# Side-chain preferences at the interface between a minibinder and ferrous iron transport protein A

An arginine stands just beyond the end of a largely hydrophobic strand in ferrous iron transport protein A from Bacillales, offering a positive charge beside a nonpolar surface. A proline-containing loop, neighbouring strands and a leucine-rich helical face complete the site considered here. The binder is a 91-residue helical minibinder.

Target sequence: MGRYSIPLSKCTSGDNVEVIEIAVEGVLRRRLLDLGFVKGAKVDVLQKSPLGDPVAYRVKGTIIALRQEESSKIFVTKCEEKRNDHI

Starting binder sequence: SKKARSQKFLKDIIAQLKWIIKILKEFKAQYKSQKNKDYYQEGIDGAEELLAEVQKKYKDGVILTKDDVKEIKARVEKALDALTNLPTDSQ

Predicted complex (target, then binder):
Amino acid sequence: MGRYSIPLSKCTSGDNVEVIEIAVEGVLRRRLLDLGFVKGAKVDVLQKSPLGDPVAYRVKGTIIALRQEESSKIFVTKCEEKRNDHI
Amino acid sequence: SKKARSQKFLKDIIAQLKWIIKILKEFKAQYKSQKNKDYYQEGIDGAEELLAEVQKKYKDGVILTKDDVKEIKARVEKALDALTNLPTDSQ
């Protein structure tokens, strides 16, 4: 049984989301997990770069940038809480 | 026209590099380890060097060859790697 989830790449600036699944593979998967991109983690969607890719996110107080090819493989649900917009 | 395509490409690259530099500076400010700060500073330096080169080409109205475009894209990709492929102990 699946919950409603969307790819992180489909989220917009200002969204506050919770990680459901990470289908990223390889070395990048390991690095994401180390940063706290785990099931249940809260992620803030910050800003897109001017060309639309990559996009900046915040997880556990750390800002990272992910390309669409990676963020499309991270599945999240939207949260209803306010988010921290400060960059 | 070839000039118009070159100008649009350069303008887009300039905007992208400015964003990359902004985010790298935020990364550098957030990490306390000198190793991480040096890593991000190296990325900032490379991106700023490319930005200056691209801005000059834009100002001078340079028509880019396919090899020029390929080289610039590769250097932008290297700058993006500093953002997206964190060092193993960057936390």

All structures and all shifts in binding described here are computed, and none has been checked by experiment. Each design is made from the best one so far, called the reference, and compared with it. Substitutions always refer to the binder.

## The target's arginine and the adjoining strand

The first design carries E77N in binder helix 3, where Glu77 forms a salt bridge with target Arg67. By the score, it is level with the starting design, which remains the reference. Asn77 hydrogen-bonds to Arg67, including through a backbone contact, and binder Leu86 gains contact with target Leu28 and Leu32. Neutral hydrogen bonds may be an adequate replacement for this charge pair.

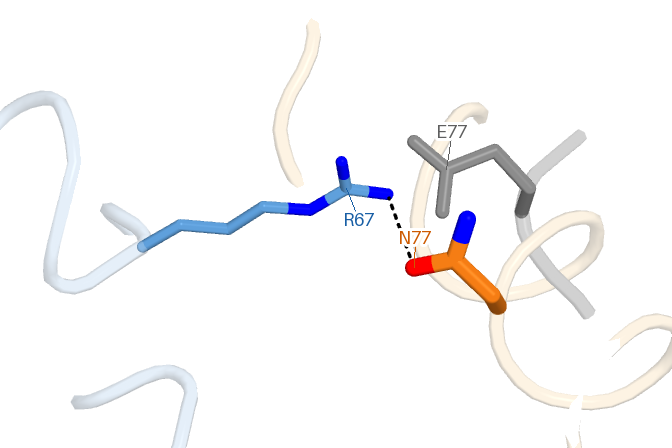
E77N beside target Arg67, with the old side chain in gray, the new one in orange and the target in blue. These views use one predicted model apiece and draw its polar contacts as dashes; some don't hold up in repeat predictions, and the text doesn't count them.

E77D/L83I shortens the same partner of Arg67 and also alters binder Leu83, which rests against target Ala65. The model finds binding about as likely as before, and neither substitution is kept. Asp77 retains the salt bridge and adds a backbone hydrogen bond, Ile83 still meets Ala65, and binder Trp19 loses contact with target Ala56. Both substitutions conserve the original chemistry, which probably explains the tolerance.

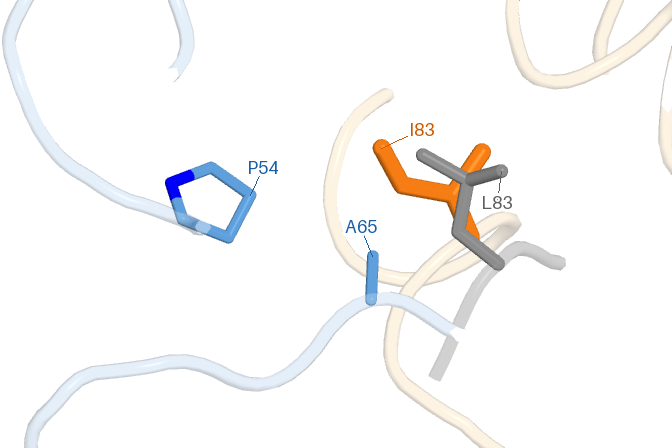
L83I with target Pro54 and Ala65.

## Helix 1 along the proline-containing loop

In binder helix 1, Ala15 touches target Pro50, while Trp19 lies across target Ser49, Pro50, Pro54 and Ala56. A15Y/W19Y places tyrosine at both positions. This design is far inferior by the score and is set aside. The model cannot place it reliably on the target, so its contacts are unknown. Loss of the broad indole ring and crowding at position 15 are both plausible causes.

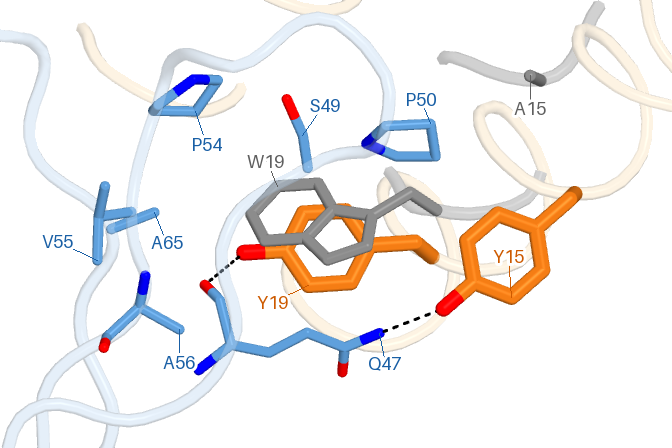
A15Y/W19Y among target residues including Ser49, Pro50, Pro54 and Ala56.

A15L/Q16V enlarges the alanine facing Pro50 and replaces binder Gln16, which hydrogen-bonds to target Ser49 and to the backbone of Leu51 and Asp53 while leaning on Leu51. The result is less likely to bind, by the model, and the reference stands. Leu15 meets Pro50 and Val16 meets Pro50 and Leu51, but the hydrogen bonds vanish, as does the contact between binder Asp12 and Leu51. These nonpolar side chains may fit the loop less well, although their effects cannot be separated.

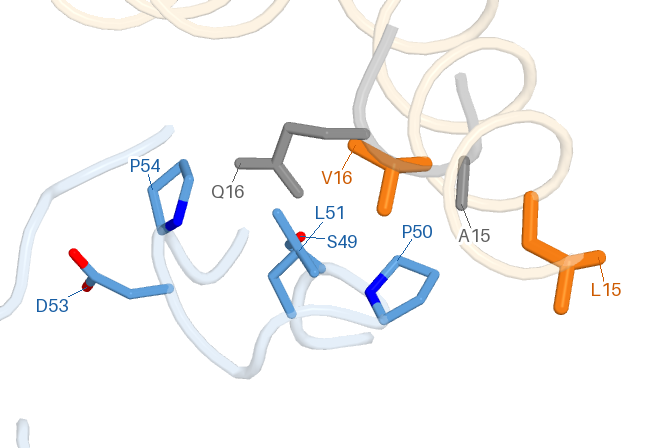
A15L/Q16V against target Ser49, Pro50, Leu51, Asp53 and Pro54.

Q16H/I23F changes that hydrogen-bonding glutamine together with binder Ile23, which has no persistent contact with the target. By the score this design is far superior, and it becomes the reference. His16 keeps the bond to Ser49 and the contact with Leu51, while Phe23 reaches target Gln47, Ala56 and Ile63. Binder Trp19 also gains a hydrogen bond to Gln47, and binder Phe27 now touches target Ala65. The new phenyl ring seems to cover previously unused strand surface, though the gain belongs to the pair.

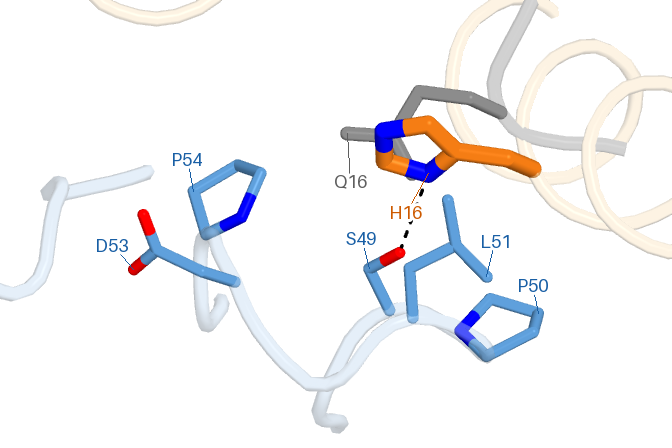
Q16H beside the target loop containing Ser49, Leu51 and Asp53.

A15W/F23L exchanges the alanine at target Pro50 for tryptophan, and the ring spanning Gln47, Ala56 and Ile63 for leucine. The model rates binding as far less likely, so both are discarded. Trp15 still contacts Pro50, but Leu23 only grazes Ala56, and binder Trp19 loses its bond to Gln47. This fits a need for aromatic reach at position 23, although bulk at position 15 may contribute.

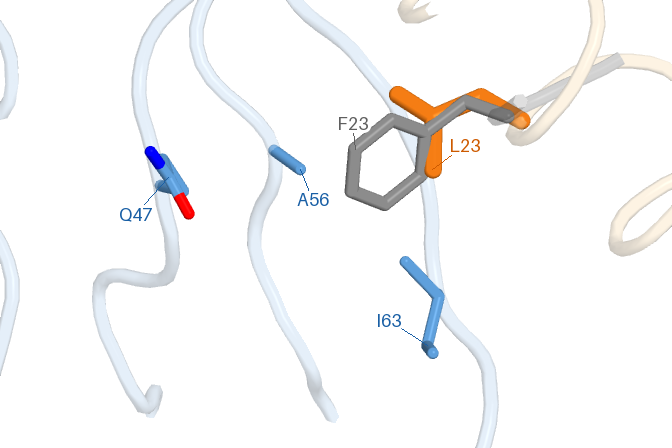
F23L with target Gln47, Ala56 and Ile63.

## The binder's acidic pair

Binder Glu77 and Asp81 both form salt bridges with target Arg67, and E77D/D81N shortens the former while neutralizing the latter. The design is inferior by the score and is not retained. Asp77 preserves its salt bridge, whereas Asn81 makes a hydrogen bond instead. Since E77D is tolerated in an earlier design, the cost may lie in reducing the charge while also shortening the remaining acid.

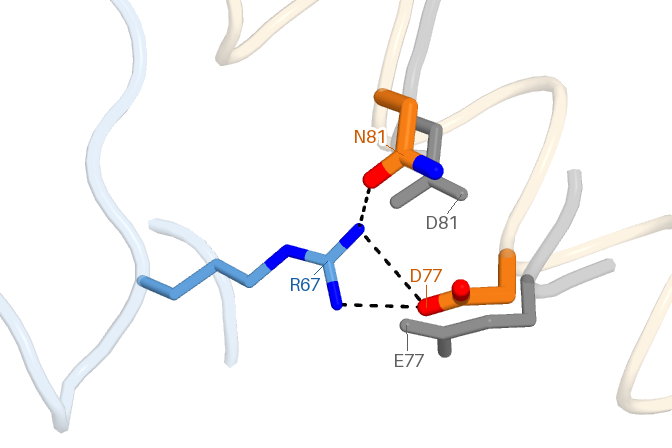
E77D/D81N around target Arg67.

## The margins of the interface

Binder Gln30, at the end of helix 1, hydrogen-bonds to the backbone of target Ile63, and the following loop residue, Tyr31, brushes target Thr62. Q30I/Y31Q replaces both. It proves far inferior to the reference by the score and is dropped. Ile30 lies against Thr62 without the hydrogen bond, and Gln31 makes no lasting contact. Binder Phe27 and Thr84 also lose their packing against target Ala65 and Arg67, respectively. An isoleucine side chain cannot satisfy a polar backbone group, which may account for some of the loss.

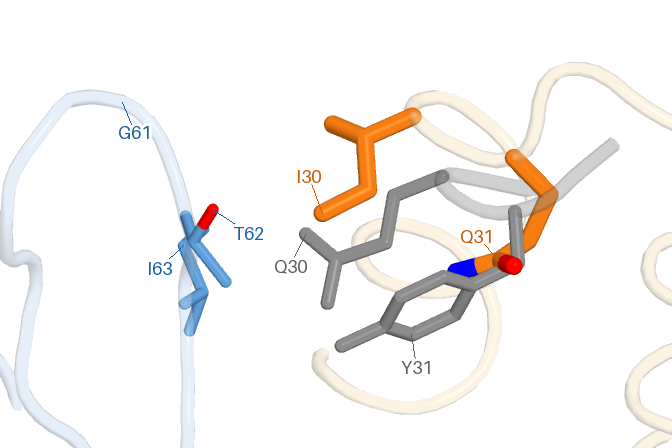
Q30I/Y31Q near target Gly61, Thr62 and Ile63.

A15V/Y31N combines a branched residue in place of the alanine at target Pro50 with another replacement of the tyrosine that skims Thr62. By the model, it is much less likely to bind, and the reference is unchanged. Val15 still touches Pro50, Asn31 has no stable partner, and binder Asp12 parts from target Leu51. These modest contact changes do not explain so large a decline. Valine's low helix propensity or a structural role for Tyr31 could be involved.

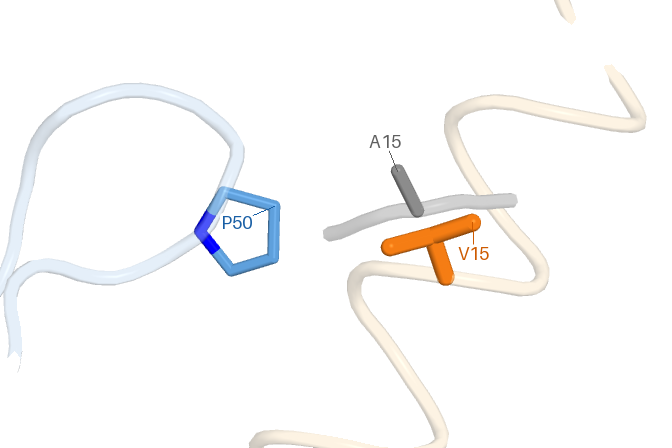
A15V opposite target Pro50.

Q30I alone replaces the glutamine bonded to the backbone of target Ile63, leaving binder Tyr31 intact. The score marks it as far inferior, and Gln30 stays. Ile30 again settles against target Thr62. This substitution is therefore sufficient for a large predicted loss, probably because nonpolar contact cannot compensate for a hydrogen bond to the strand.

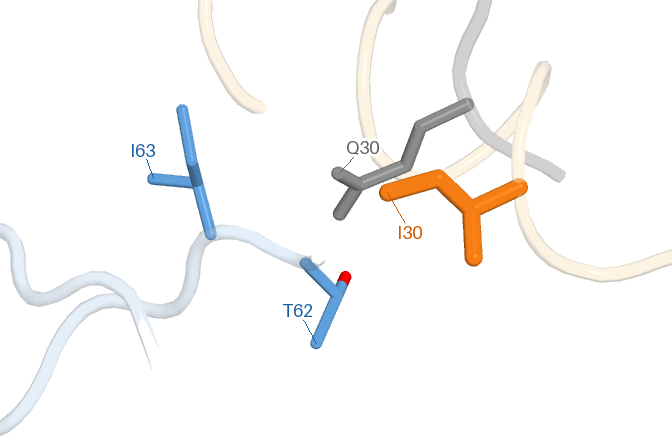
Q30I with target Thr62 and Ile63.

L86D lies in the loop after binder helix 3. Here Leu86 nestles among target Leu28, Arg31, Leu32, Leu35 and Ile64, and shares a backbone hydrogen bond with Arg31. Binding becomes far less likely, by the model, and the leucine is kept. Asp86 touches only Arg31, although binder Thr84 gains a backbone hydrogen bond to that residue. The patch appears to act as a hydrophobic pocket, where a carboxylate is costly to bury despite the nearby positive charge.

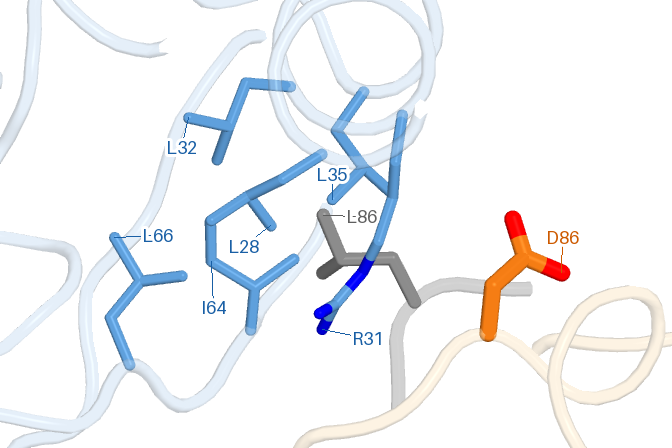
L86D amid target Leu28, Arg31, Leu32, Leu35, Ile64 and Leu66.

D12V/Q30Y alters binder Asp12, which rests on target Leu51, along with the glutamine that bonds to the Ile63 backbone. Far inferior by the score, this design is also set aside. Val12 maintains contact with Leu51, but Tyr30 scarcely reaches target Thr62, and binder Phe27 loses target Ala65. The missing backbone bond is shared with Q30I and is a likely cause, though a cost from Val12 cannot be excluded.

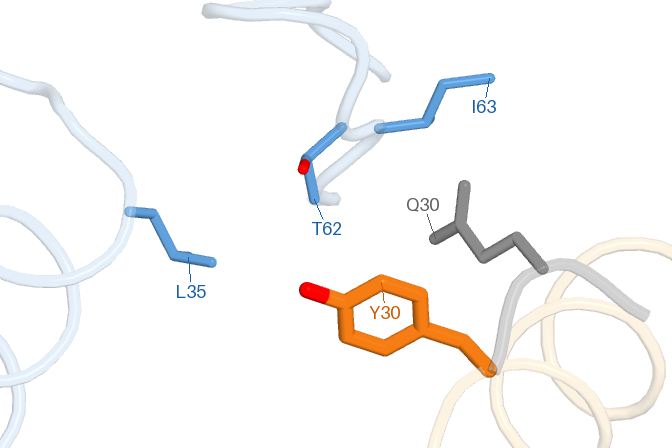
Q30Y near target Leu35, Thr62 and Ile63.

D12N removes the charge from the aspartate against target Leu51 while preserving its shape. The model finds it about as likely to bind as the reference, which keeps Asp12. Asn12 makes the same contact, suggesting that a negative charge matters little here.

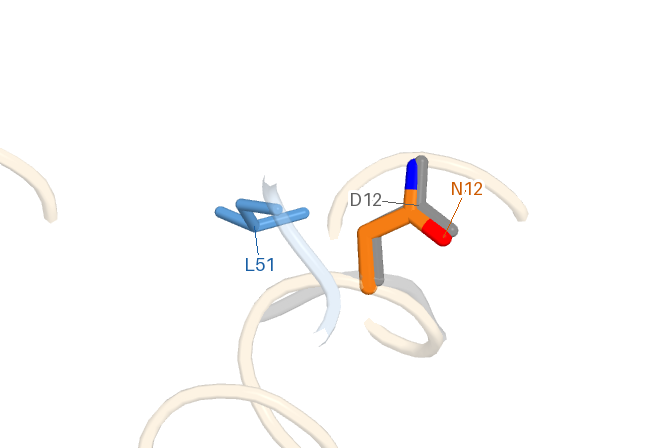
D12N beside target Leu51.

## Both helices across the central surface

L80V trims a residue of binder helix 3 that, in the reference, touches target Pro54. The design is superior by the score and becomes the new reference. Val80 contacts both Pro54 and Arg67, and binder Thr84 gains contact with target Leu66. A shorter side chain may let the helix seat more snugly against the target.

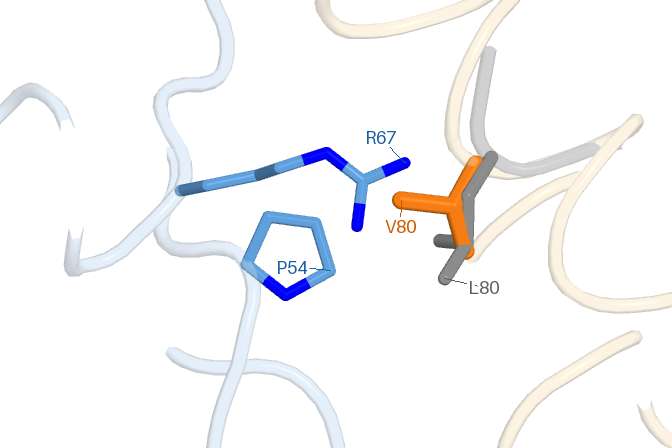
L80V with target Pro54 and Arg67.

Binder Phe27 covers target Ile63, Ile64 and Ala65, whereas the binder loop residue Pro87 has only a glancing contact with target Arg31. F27I/P87R changes both. It is more likely to bind, by the model, and both substitutions are carried forward. Ile27 retains Ile63 and Ile64, Arg87 finds no consistent partner, and binder Gln30 gains contact with target Thr62. Binder Val80 and Thr84 cease to pack against Arg67. The contacts offer no clear explanation, and neither substitution can be credited alone.

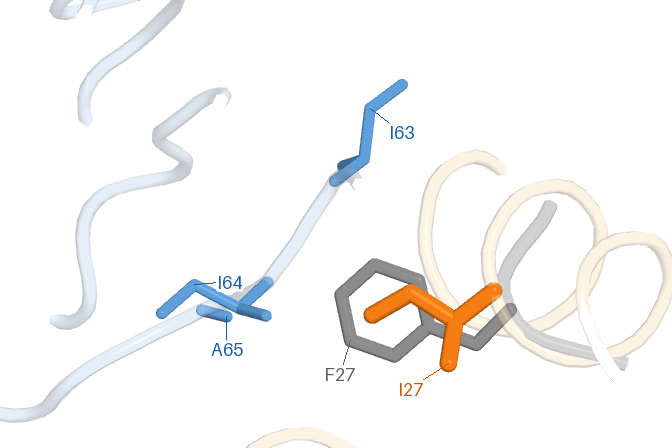
F27I over target Ile63, Ile64 and Ala65.

H16N/D81A replaces the histidine that bonds to target Ser49 and touches Leu51, and the aspartate paired with target Arg67. By the score it is comparable to the reference, which is retained. Asn16 keeps only the Leu51 contact, Ala81 hardly reaches Arg67, and binder Thr84 trades its hydrogen bond to Arg67 for packing. Unless the substitutions offset each other, neither the Ser49 bond nor the Asp81 salt bridge seems essential in this background, where binder Glu77 is still present.

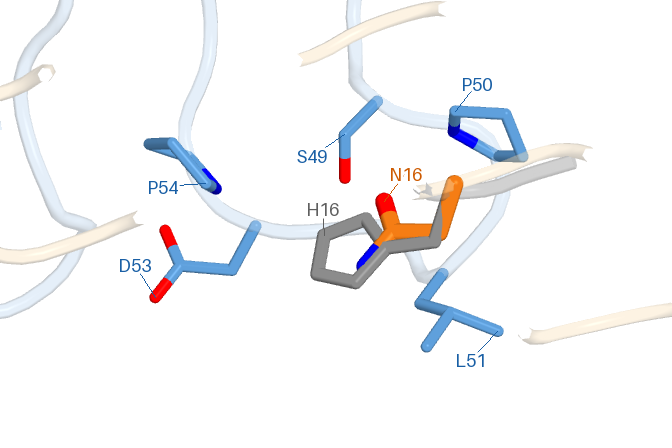
H16N beside the target loop containing Ser49, Pro50 and Leu51.

L83I/T84W affects adjacent residues of binder helix 3. Leu83 touches target Ala65, while Thr84 fits against target Pro54, Ala65 and Leu66 and hydrogen-bonds to Arg67. The model judges this design far less likely to bind, and it is not adopted. No dependable bound arrangement emerges from which to read contacts. Because L83I is tolerated alongside E77D, the likelier cause is an indole too large for the space that threonine occupies.

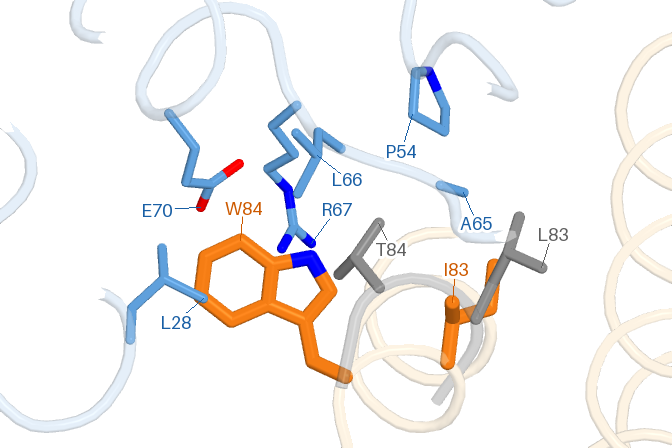
L83I/T84W laid onto the pose of the reference, with target residues including Pro54, Ala65, Leu66 and Arg67.

V80W puts a large aromatic residue in place of the valine against target Pro54. It is inferior by the score, so Val80 remains. Trp80 reaches target Asp53 as well as Pro54, and binder Thr84 gains packing against Arg67. However, Thr84 loses target Leu66, and binder Glu77 loses its salt bridge. Valine outranks both leucine and tryptophan here, suggesting that extra bulk disturbs the seating of helix 3.

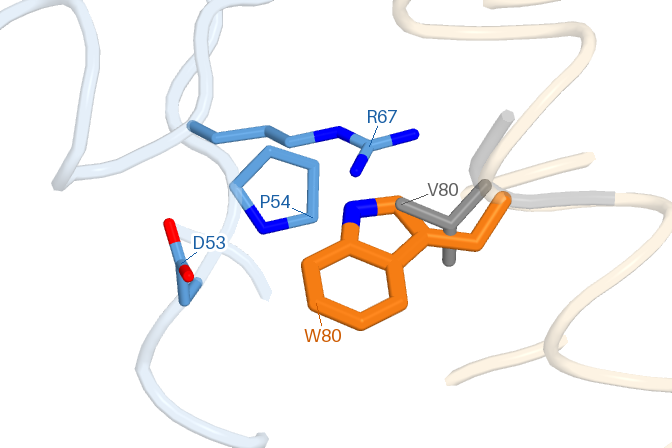
V80W with target Asp53, Pro54 and Arg67.

## The interface as a whole

The best design of the series carries Q16H/I23F/F27I/L80V/P87R. It is far superior to the starting design by the score, and its interface is predicted with confidence.

Final binder sequence: SKKARSQKFLKDIIAHLKWIIKFLKEIKAQYKSQKNKDYYQEGIDGAEELLAEVQKKYKDGVILTKDDVKEIKARVEKAVDALTNLRTDSQ

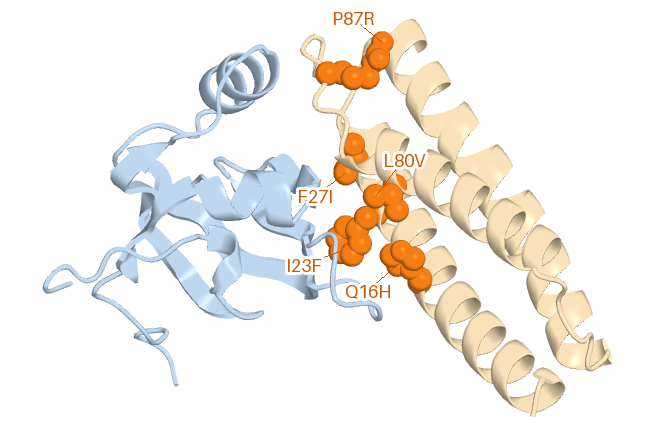
The whole final complex, with the target in pale blue, the binder in pale orange and the side chains that differ from the start as orange spheres.

On binder helix 1, the predictions favor an aromatic centre, with Trp19 across the target's proline-containing loop and Phe23 over target Gln47, Ala56 and Ile63, although both positions are varied only in paired substitutions. A hydrophobic residue at position 27 continues the contact along the strand, and Gln30 supplies a hydrogen bond to the target backbone. Binder positions 12 and 16 accept more than one polar side chain beside target Leu51.

On helix 3 and the following loop, the predictions favor compact residues at positions 80 and 84, an aliphatic residue at 83, and leucine at 86 in the pocket lined by target Leu28, Leu32 and Leu35. Acidic residues at binder positions 77 and 81 suit target Arg67, though either salt bridge appears dispensable in some backgrounds.

The clearest things to avoid are a carboxylate at position 86, loss of the hydrogen-bonding glutamine at 30, and bulk at 80 and probably 84. Every design that enlarges binder Ala15 or replaces Tyr31 is also predicted to be less likely to bind. Neither change is examined alone, but keeping both residues is the cautious choice.